# Designing a minibinder for a glycosyl transferase family 28 protein

The target is a glycosyl transferase family 28 C-terminal domain-containing protein from Bacillota.

Target sequence: MIFVTLGTFDLPFNRLLEYIDKLIEEGIIKEEVIVQAGFTKHNTKNFKIIDFTSSDEMEDYYDRASFVVSHGGTGSLMMGVKKGKKMIGVPRLAKYGEHNNDHQIEIVELLKEQGLILTAYDYEQFKEAVEKIEEFEPKKYESKTQVIIDYISDFIDSL

Starting binder sequence: SEKEKMKRQLEKVKNDLMSLLKQVDDLLKEMGEKGKDDPRDEERLRDAKYDFILEAEDLRVTGVKDPKEDKDPLEELVDETKKILKEVRPKVN

Predicted starting complex, target first:
Amino acid sequence: MIFVTLGTFDLPFNRLLEYIDKLIEEGIIKEEVIVQAGFTKHNTKNFKIIDFTSSDEMEDYYDRASFVVSHGGTGSLMMGVKKGKKMIGVPRLAKYGEHNNDHQIEIVELLKEQGLILTAYDYEQFKEAVEKIEEFEPKKYESKTQVIIDYISDFIDSL
Amino acid sequence: SEKEKMKRQLEKVKNDLMSLLKQVDDLLKEMGEKGKDDPRDEERLRDAKYDFILEAEDLRVTGVKDPKEDKDPLEELVDETKKILKEVRPKVN
Repeated sequence: MIFVTLGTFDLPFNRLLEYIDKLIEEGIIKEEVIVQAGFTKHNTKNFKIIDFTSSDEMEDYYDRASFVVSHGGTGSLMMGVKKGKKMIGVPRLAKYGEHNNDHQIEIVELLKEQGLILTAYDYEQFKEAVEKIEEFEPKKYESKTQVIIDYISDFIDSL
Repeated sequence: SEKEKMKRQLEKVKNDLMSLLKQVDDLLKEMGEKGKDDPRDEERLRDAKYDFILEAEDLRVTGVKDPKEDKDPLEELVDETKKILKEVRPKVN
């Protein structure tokens, strides 16, 4: 199955669900799709919509998914990245009223540059990402919180 | 003296980061234990945690940038994380 998460931000993100509808109707997506949509309202026969999930339910969906499609929220993306999941990041964009700013672009580009996820900003890019995701091999990510703190400490001591 | 000012500011940011990351982890753990896991609050806390980690990793790769007269990205993340903790902590207590 494919898991899709739009996060919990209270502006609508129908654009991503419309991309998924179109790919299902074109026969490009053939797997079951489950969507955690938060506050986004969408009417479709193509996939199951869940408003909100617990953290445990979210992890179970990630574990079961062949790949995950996520908005550009850092927590949602990193949950997949830390599990070694194949991820497509589709950032919410301010120009479409999906977020108050374009911060999600910065997040998805950072993870893409590290070889951790694929990204898409429009329908054609999303279609391409879905067609390539099975062969995508994400780089391994390891949490380095203490390493980062030590780096800052070492830089401070070097001043 | 500009070096000393920069050193003091960076030390403050480091100490705040260490404290805030621990507070975020502790709060997320309490939310799960008490069954008070609001998905929006959890998402905001996880976003804050990983925003710090990713920004700090970018800094390690590209080098420490000079402080600006305006807010820098780490200081903005410190301020935002404090706001989230202030809003969420009372709901869990």

All structures here, and the effects of all replacements, are computed predictions rather than measurements.

## Binder helices 1 and 2 and the following loop

Q: What does K14H/Y50I do to the starting binder?

A: Predicted affinity decreases sharply, so the start remains the incumbent, or best design so far. Binder K14, in helix 1, lies against target I152 and I156 and hydrogen-bonds to S153. Binder Y50, in helix 2, meets target T74 and M78 and hydrogen-bonds to K82. The shorter replacements may not reach these partners, but the mutant cannot be placed reliably, and neither can be blamed alone.

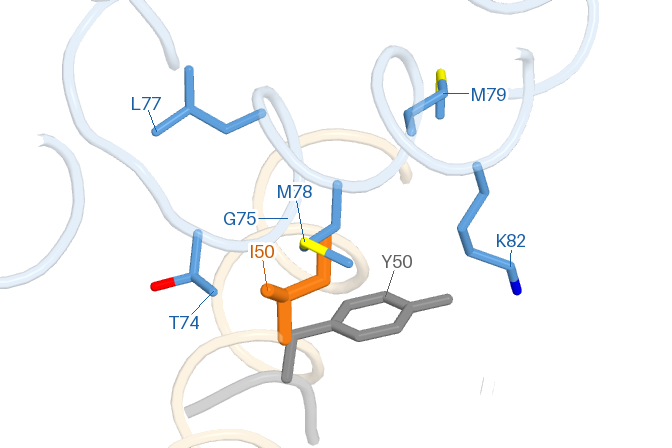
Y50I overlaid on the earlier pose near target T74, M78 and K82, with the old side chain gray, the new one orange and target residues blue. In every panel, a dashed line is a polar contact in that particular model; some don't hold up in repeat predictions, and the text doesn't count them.

Q: How does V64S, in the binder's loop, fare?

A: Predicted affinity is about the same, and the incumbent stays. Valine rests against target F155, whereas the small, polar serine only grazes it. This hydrophobic contact seems to contribute little.

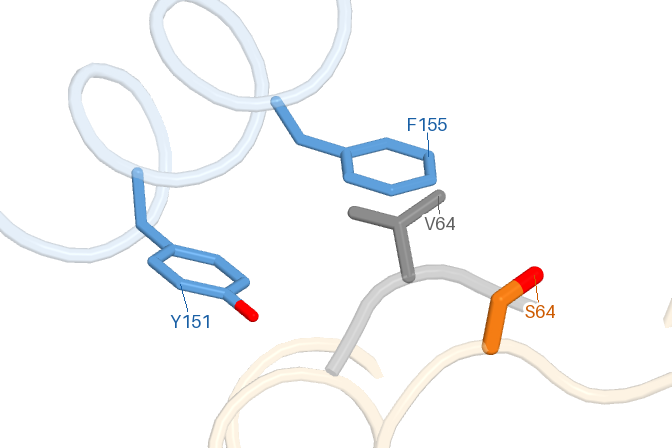
V64S beside target Y151 and F155.

## Binder helix 2

Q: What follows from D51N/I53L?

A: The predicted effect is neutral, and neither replacement is kept. Binder N51 retains aspartate's hydrogen bond to target T74, suggesting that the charge is dispensable. Binder L53 settles against target T145, which isoleucine only brushes, with no evident benefit.

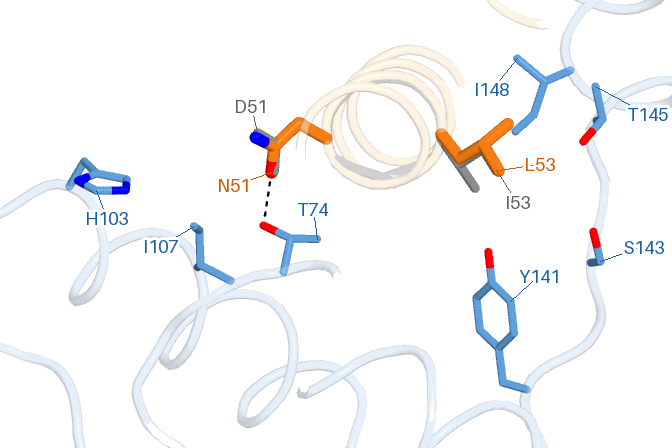
D51N/I53L with target T74, H103, T145 and I148.

Q: And what of R40Y/D51Q?

A: This mutant is predicted to bind more weakly and is set aside. In the incumbent, binder R40 lies against target T8, and binder D51 hydrogen-bonds to target T74. A bulky ring or a longer amide might disturb these contacts, but the mutant's pose is too uncertain to tell.

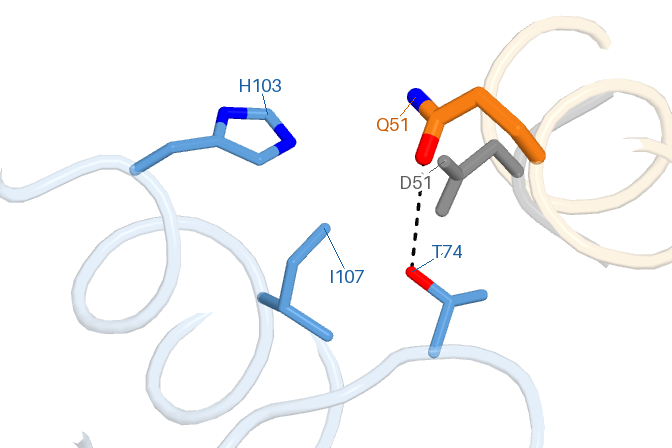
D51Q near target T74, H103 and I107.

Q: What happens with F52I in the binder?

A: Predicted affinity increases, and this mutant becomes the incumbent. Neither side chain makes a consistent contact with the target, so contacts do not explain the gain. Isoleucine may suit the binder's own packing better.

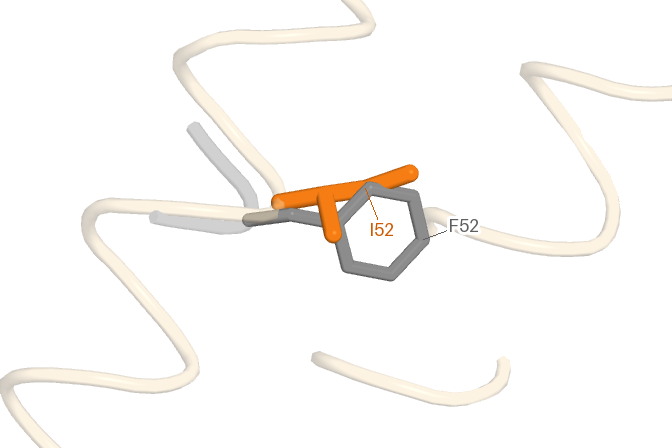
Binder replacement F52I, with no target residue near enough to draw.

Q: How does E43V/E57W compare with the new incumbent?

A: Predicted affinity is far lower, and the pair is dropped. Binder E43 fits against target G7 and T8, hydrogen-bonding to both the backbone and side chain of T8. Valine's side chain cannot form such bonds. Binder E57 lies along target K144 and I148, where tryptophan may be too large. With no dependable pose for the mutant, either cause is possible.

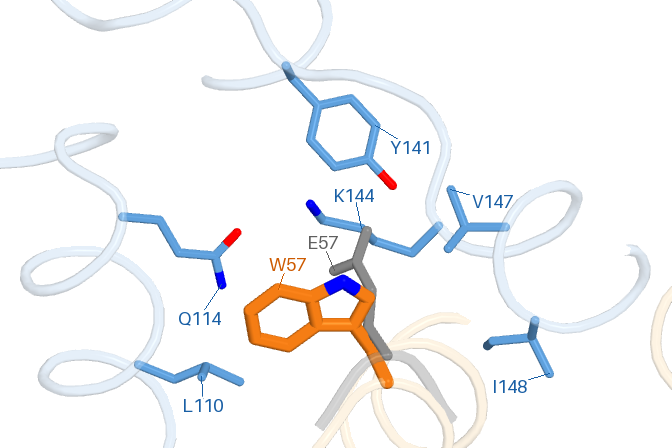
E57W among target Y141, K144, V147 and I148.

## Binder helix 1

Q: What does the charge reversal E11R do?

A: Predicted affinity hardly moves, so E11 stays. Both side chains lean on target I156, probably through their carbon stems, which would make the charge at the tip unimportant.

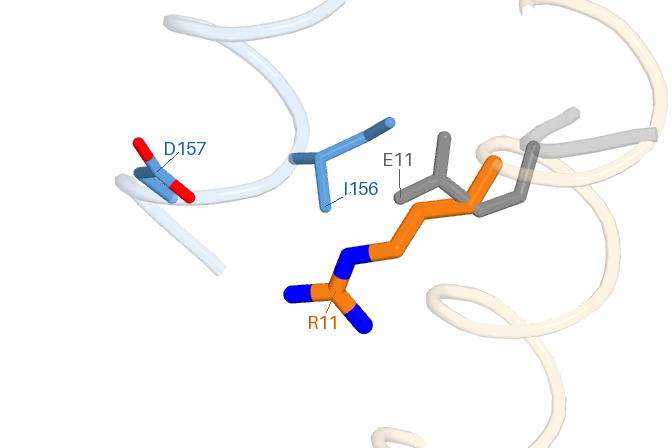
E11R next to target I156 and D157.

Q: What is the effect of M6W?

A: The mutant is predicted to bind about as tightly as the incumbent and is not adopted. Methionine contacts target L159, and tryptophan reaches F155 as well, while binder K14 gains packing against target S153. Covering more surface here brings no apparent advantage.

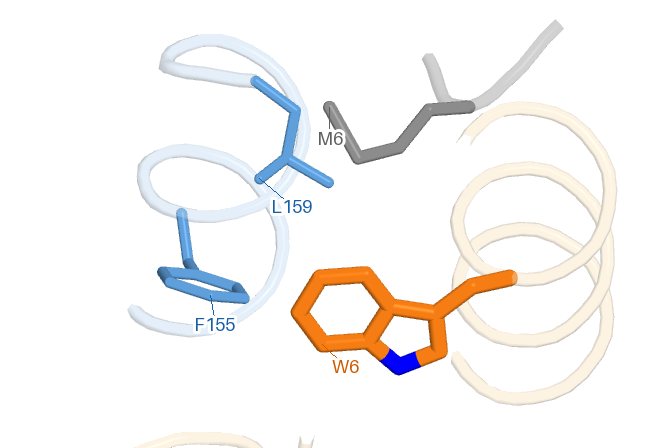
M6W by target F155 and L159, with the old binder overlaid on the new pose.

Q: How does L17M/G32K fare?

A: Predicted affinity is much higher, and both replacements join F52I in the incumbent. Neither original residue has a stable target contact. Now the flexible binder M17 reaches target I149, and binder K32 forms a salt bridge with target D56, which glycine cannot do. Elsewhere, binder V64 gains contact with target F155, and binder E57 leaves target K144. Either replacement, or both, could account for the gain.

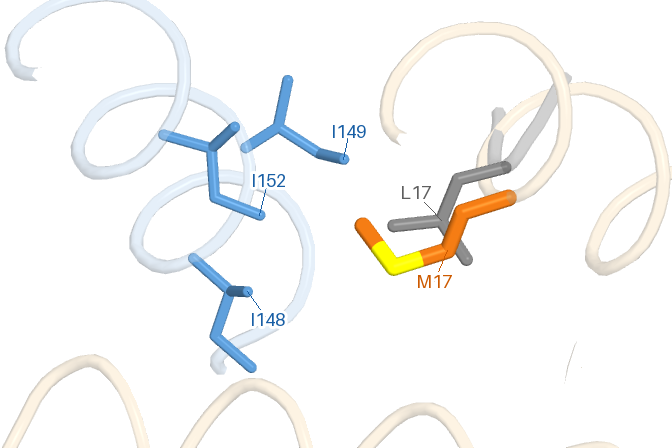
L17M facing target I148, I149 and I152.

## Binder helices 2 and 3

Q: What comes of D58K/D70L?

A: The predicted effect is strongly positive, and both replacements are carried forward. In helix 3, binder D70 has no lasting partner on the target, but L70 nestles against target Y151 and F155, aromatic residues that suit a nonpolar neighbor. In helix 2, binder D58 only skims target L110, and K58 holds no regular contact.

Binder K3 and R40 also gain hydrogen bonds, to the target's L159 backbone and T8 respectively. Binder M17 meets target I152, while binder V64 leaves target F155. The leucine offers the more visible explanation, but it is not tested alone.

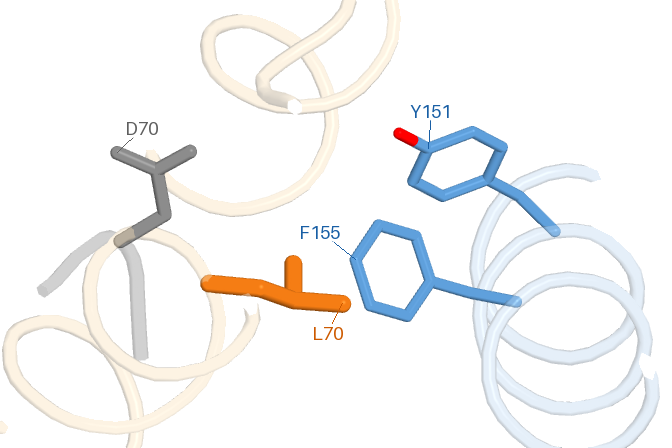
D70L beside target Y151 and F155.

Q: Where does R46D/I53M leave the design?

A: Predicted affinity is essentially unchanged, and the incumbent holds. Binder R46 hydrogen-bonds to target S55 and rests on M79, while the short aspartate merely brushes G75. Binder M53 fits more closely than isoleucine against target T145 and I148. Binder K3 loses its bond to target L159, and binder E57 its contact with target I148. Gains and losses may cancel, or all may be small.

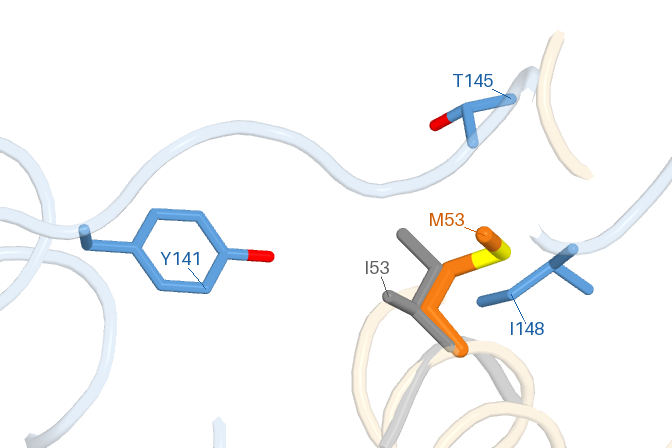
I53M with target Y141, T145 and I148.

Q: What if the pairing is R46D/L74F?

A: This mutant is predicted to bind far more weakly and is discarded. Binder D46 again gives up target S55 and M79. Binder position 74, in helix 3, only grazes target I152 with either side chain. Nearby contacts shift: binder L70 trades target Y151 for I152, binder V64 engages target Y151 and F155, and binder K14 loses target I149.

Since R46D is tolerated in the previous mutant, the bulky phenylalanine may be upsetting the binder's helix packing. Alternatively, I53M may have masked a cost of R46D.

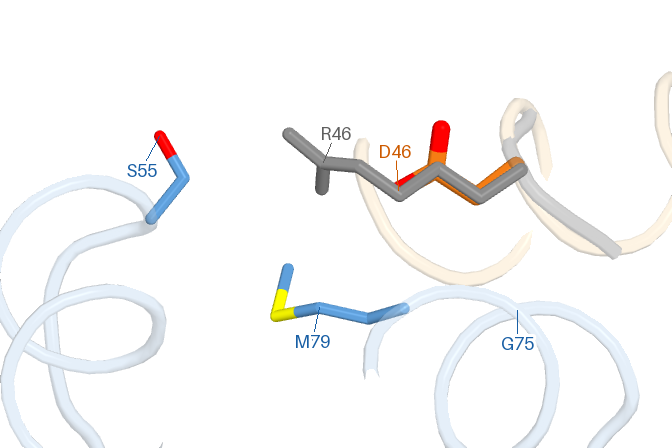
R46D near target S55, G75 and M79.

## Polar side chains at the interface

Q: What does K14R/D47L do?

A: Predicted affinity decreases steeply, and neither replacement is kept. Binder R14 preserves lysine's contacts with target I149, I152 and S153. Binder D47 hydrogen-bonds to the backbone of target T74 and G75, at the start of a helix, where exposed amide groups typically welcome a carboxylate. Leucine touches target T74 but cannot make those bonds, so it is the likelier cause, though not isolated. Binder R40 also loses its bond to target T8 and binder E57 its packing against target I148, while binder E43 gains a bond to target H71.

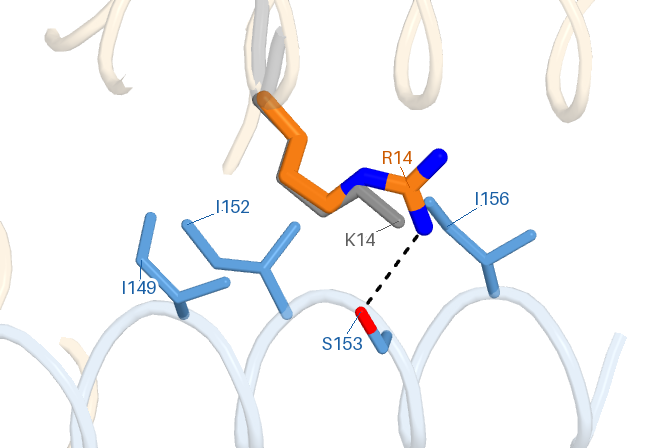
K14R alongside target I149, I152, S153 and I156.

Q: How does E42M compare?

A: There is little predicted difference, so E42 remains. Both side chains sit at the fringe of target S55, suggesting a peripheral position in helix 2. A new contact between binder K32 and that serine brings no clear benefit.

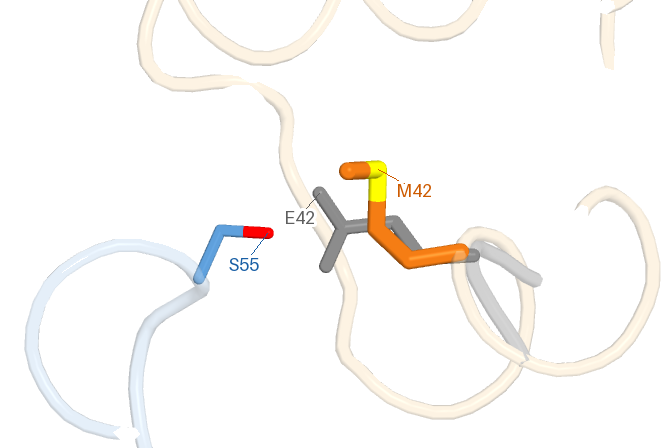
E42M beside target S55.

Q: What is the result of R46V/D51E?

A: Predicted affinity stays level, and the incumbent is retained. Valine gives up arginine's contacts with target S55 and M79. The longer binder E51 keeps the hydrogen bond to target T74 and adds one to H103, but binder Y50 and L54 lose their packing against target T74. These changes may offset one another.

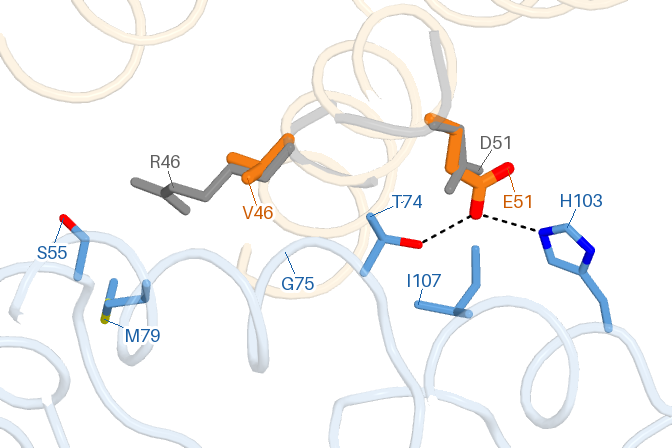
R46V/D51E with target S55, T74, M79 and H103.

## The whole interface

The best design carries L17M/G32K/F52I/D58K/D70L. Its interface is modelled with confidence, and it is predicted to bind far more tightly than the start.

Final binder sequence: SEKEKMKRQLEKVKNDMMSLLKQVDDLLKEMKEKGKDDPRDEERLRDAKYDIILEAEKLRVTGVKDPKELKDPLEELVDETKKILKEVRPKVN

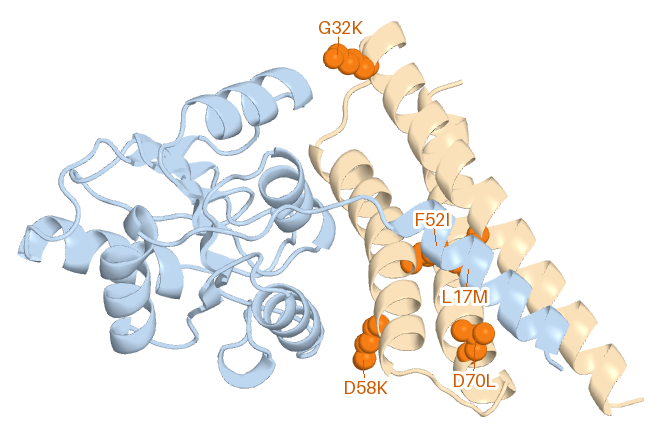
The final complex, with the target pale blue, the binder pale orange and side chains that differ from the start as orange spheres.

Along the target's C-terminal helix, from I148 to I156, the predictions favor nonpolar cover from binder L10, M17, M18, A56, P67 and L70, with binder K14 supplying both a long stem and a hydrogen bond. Both large gains include a new hydrophobic contact here, though each comes with a second replacement, in one case the lysine that pairs with target D56. Away from direct contact, isoleucine is favored over phenylalanine at binder position 52.

Around target T8, T74 and G75, the predictions favor keeping hydrogen-bond acceptors at binder E43 and D47, with the aromatic Y50 and nonpolar L54 packed alongside. Binder positions 6, 11, 42 and 64 tolerate the replacements tried. Judging from paired replacements, the predictions advise against aliphatic side chains at binder positions 43, 47 and 50, and against bulky rings at 40, 57 and 74.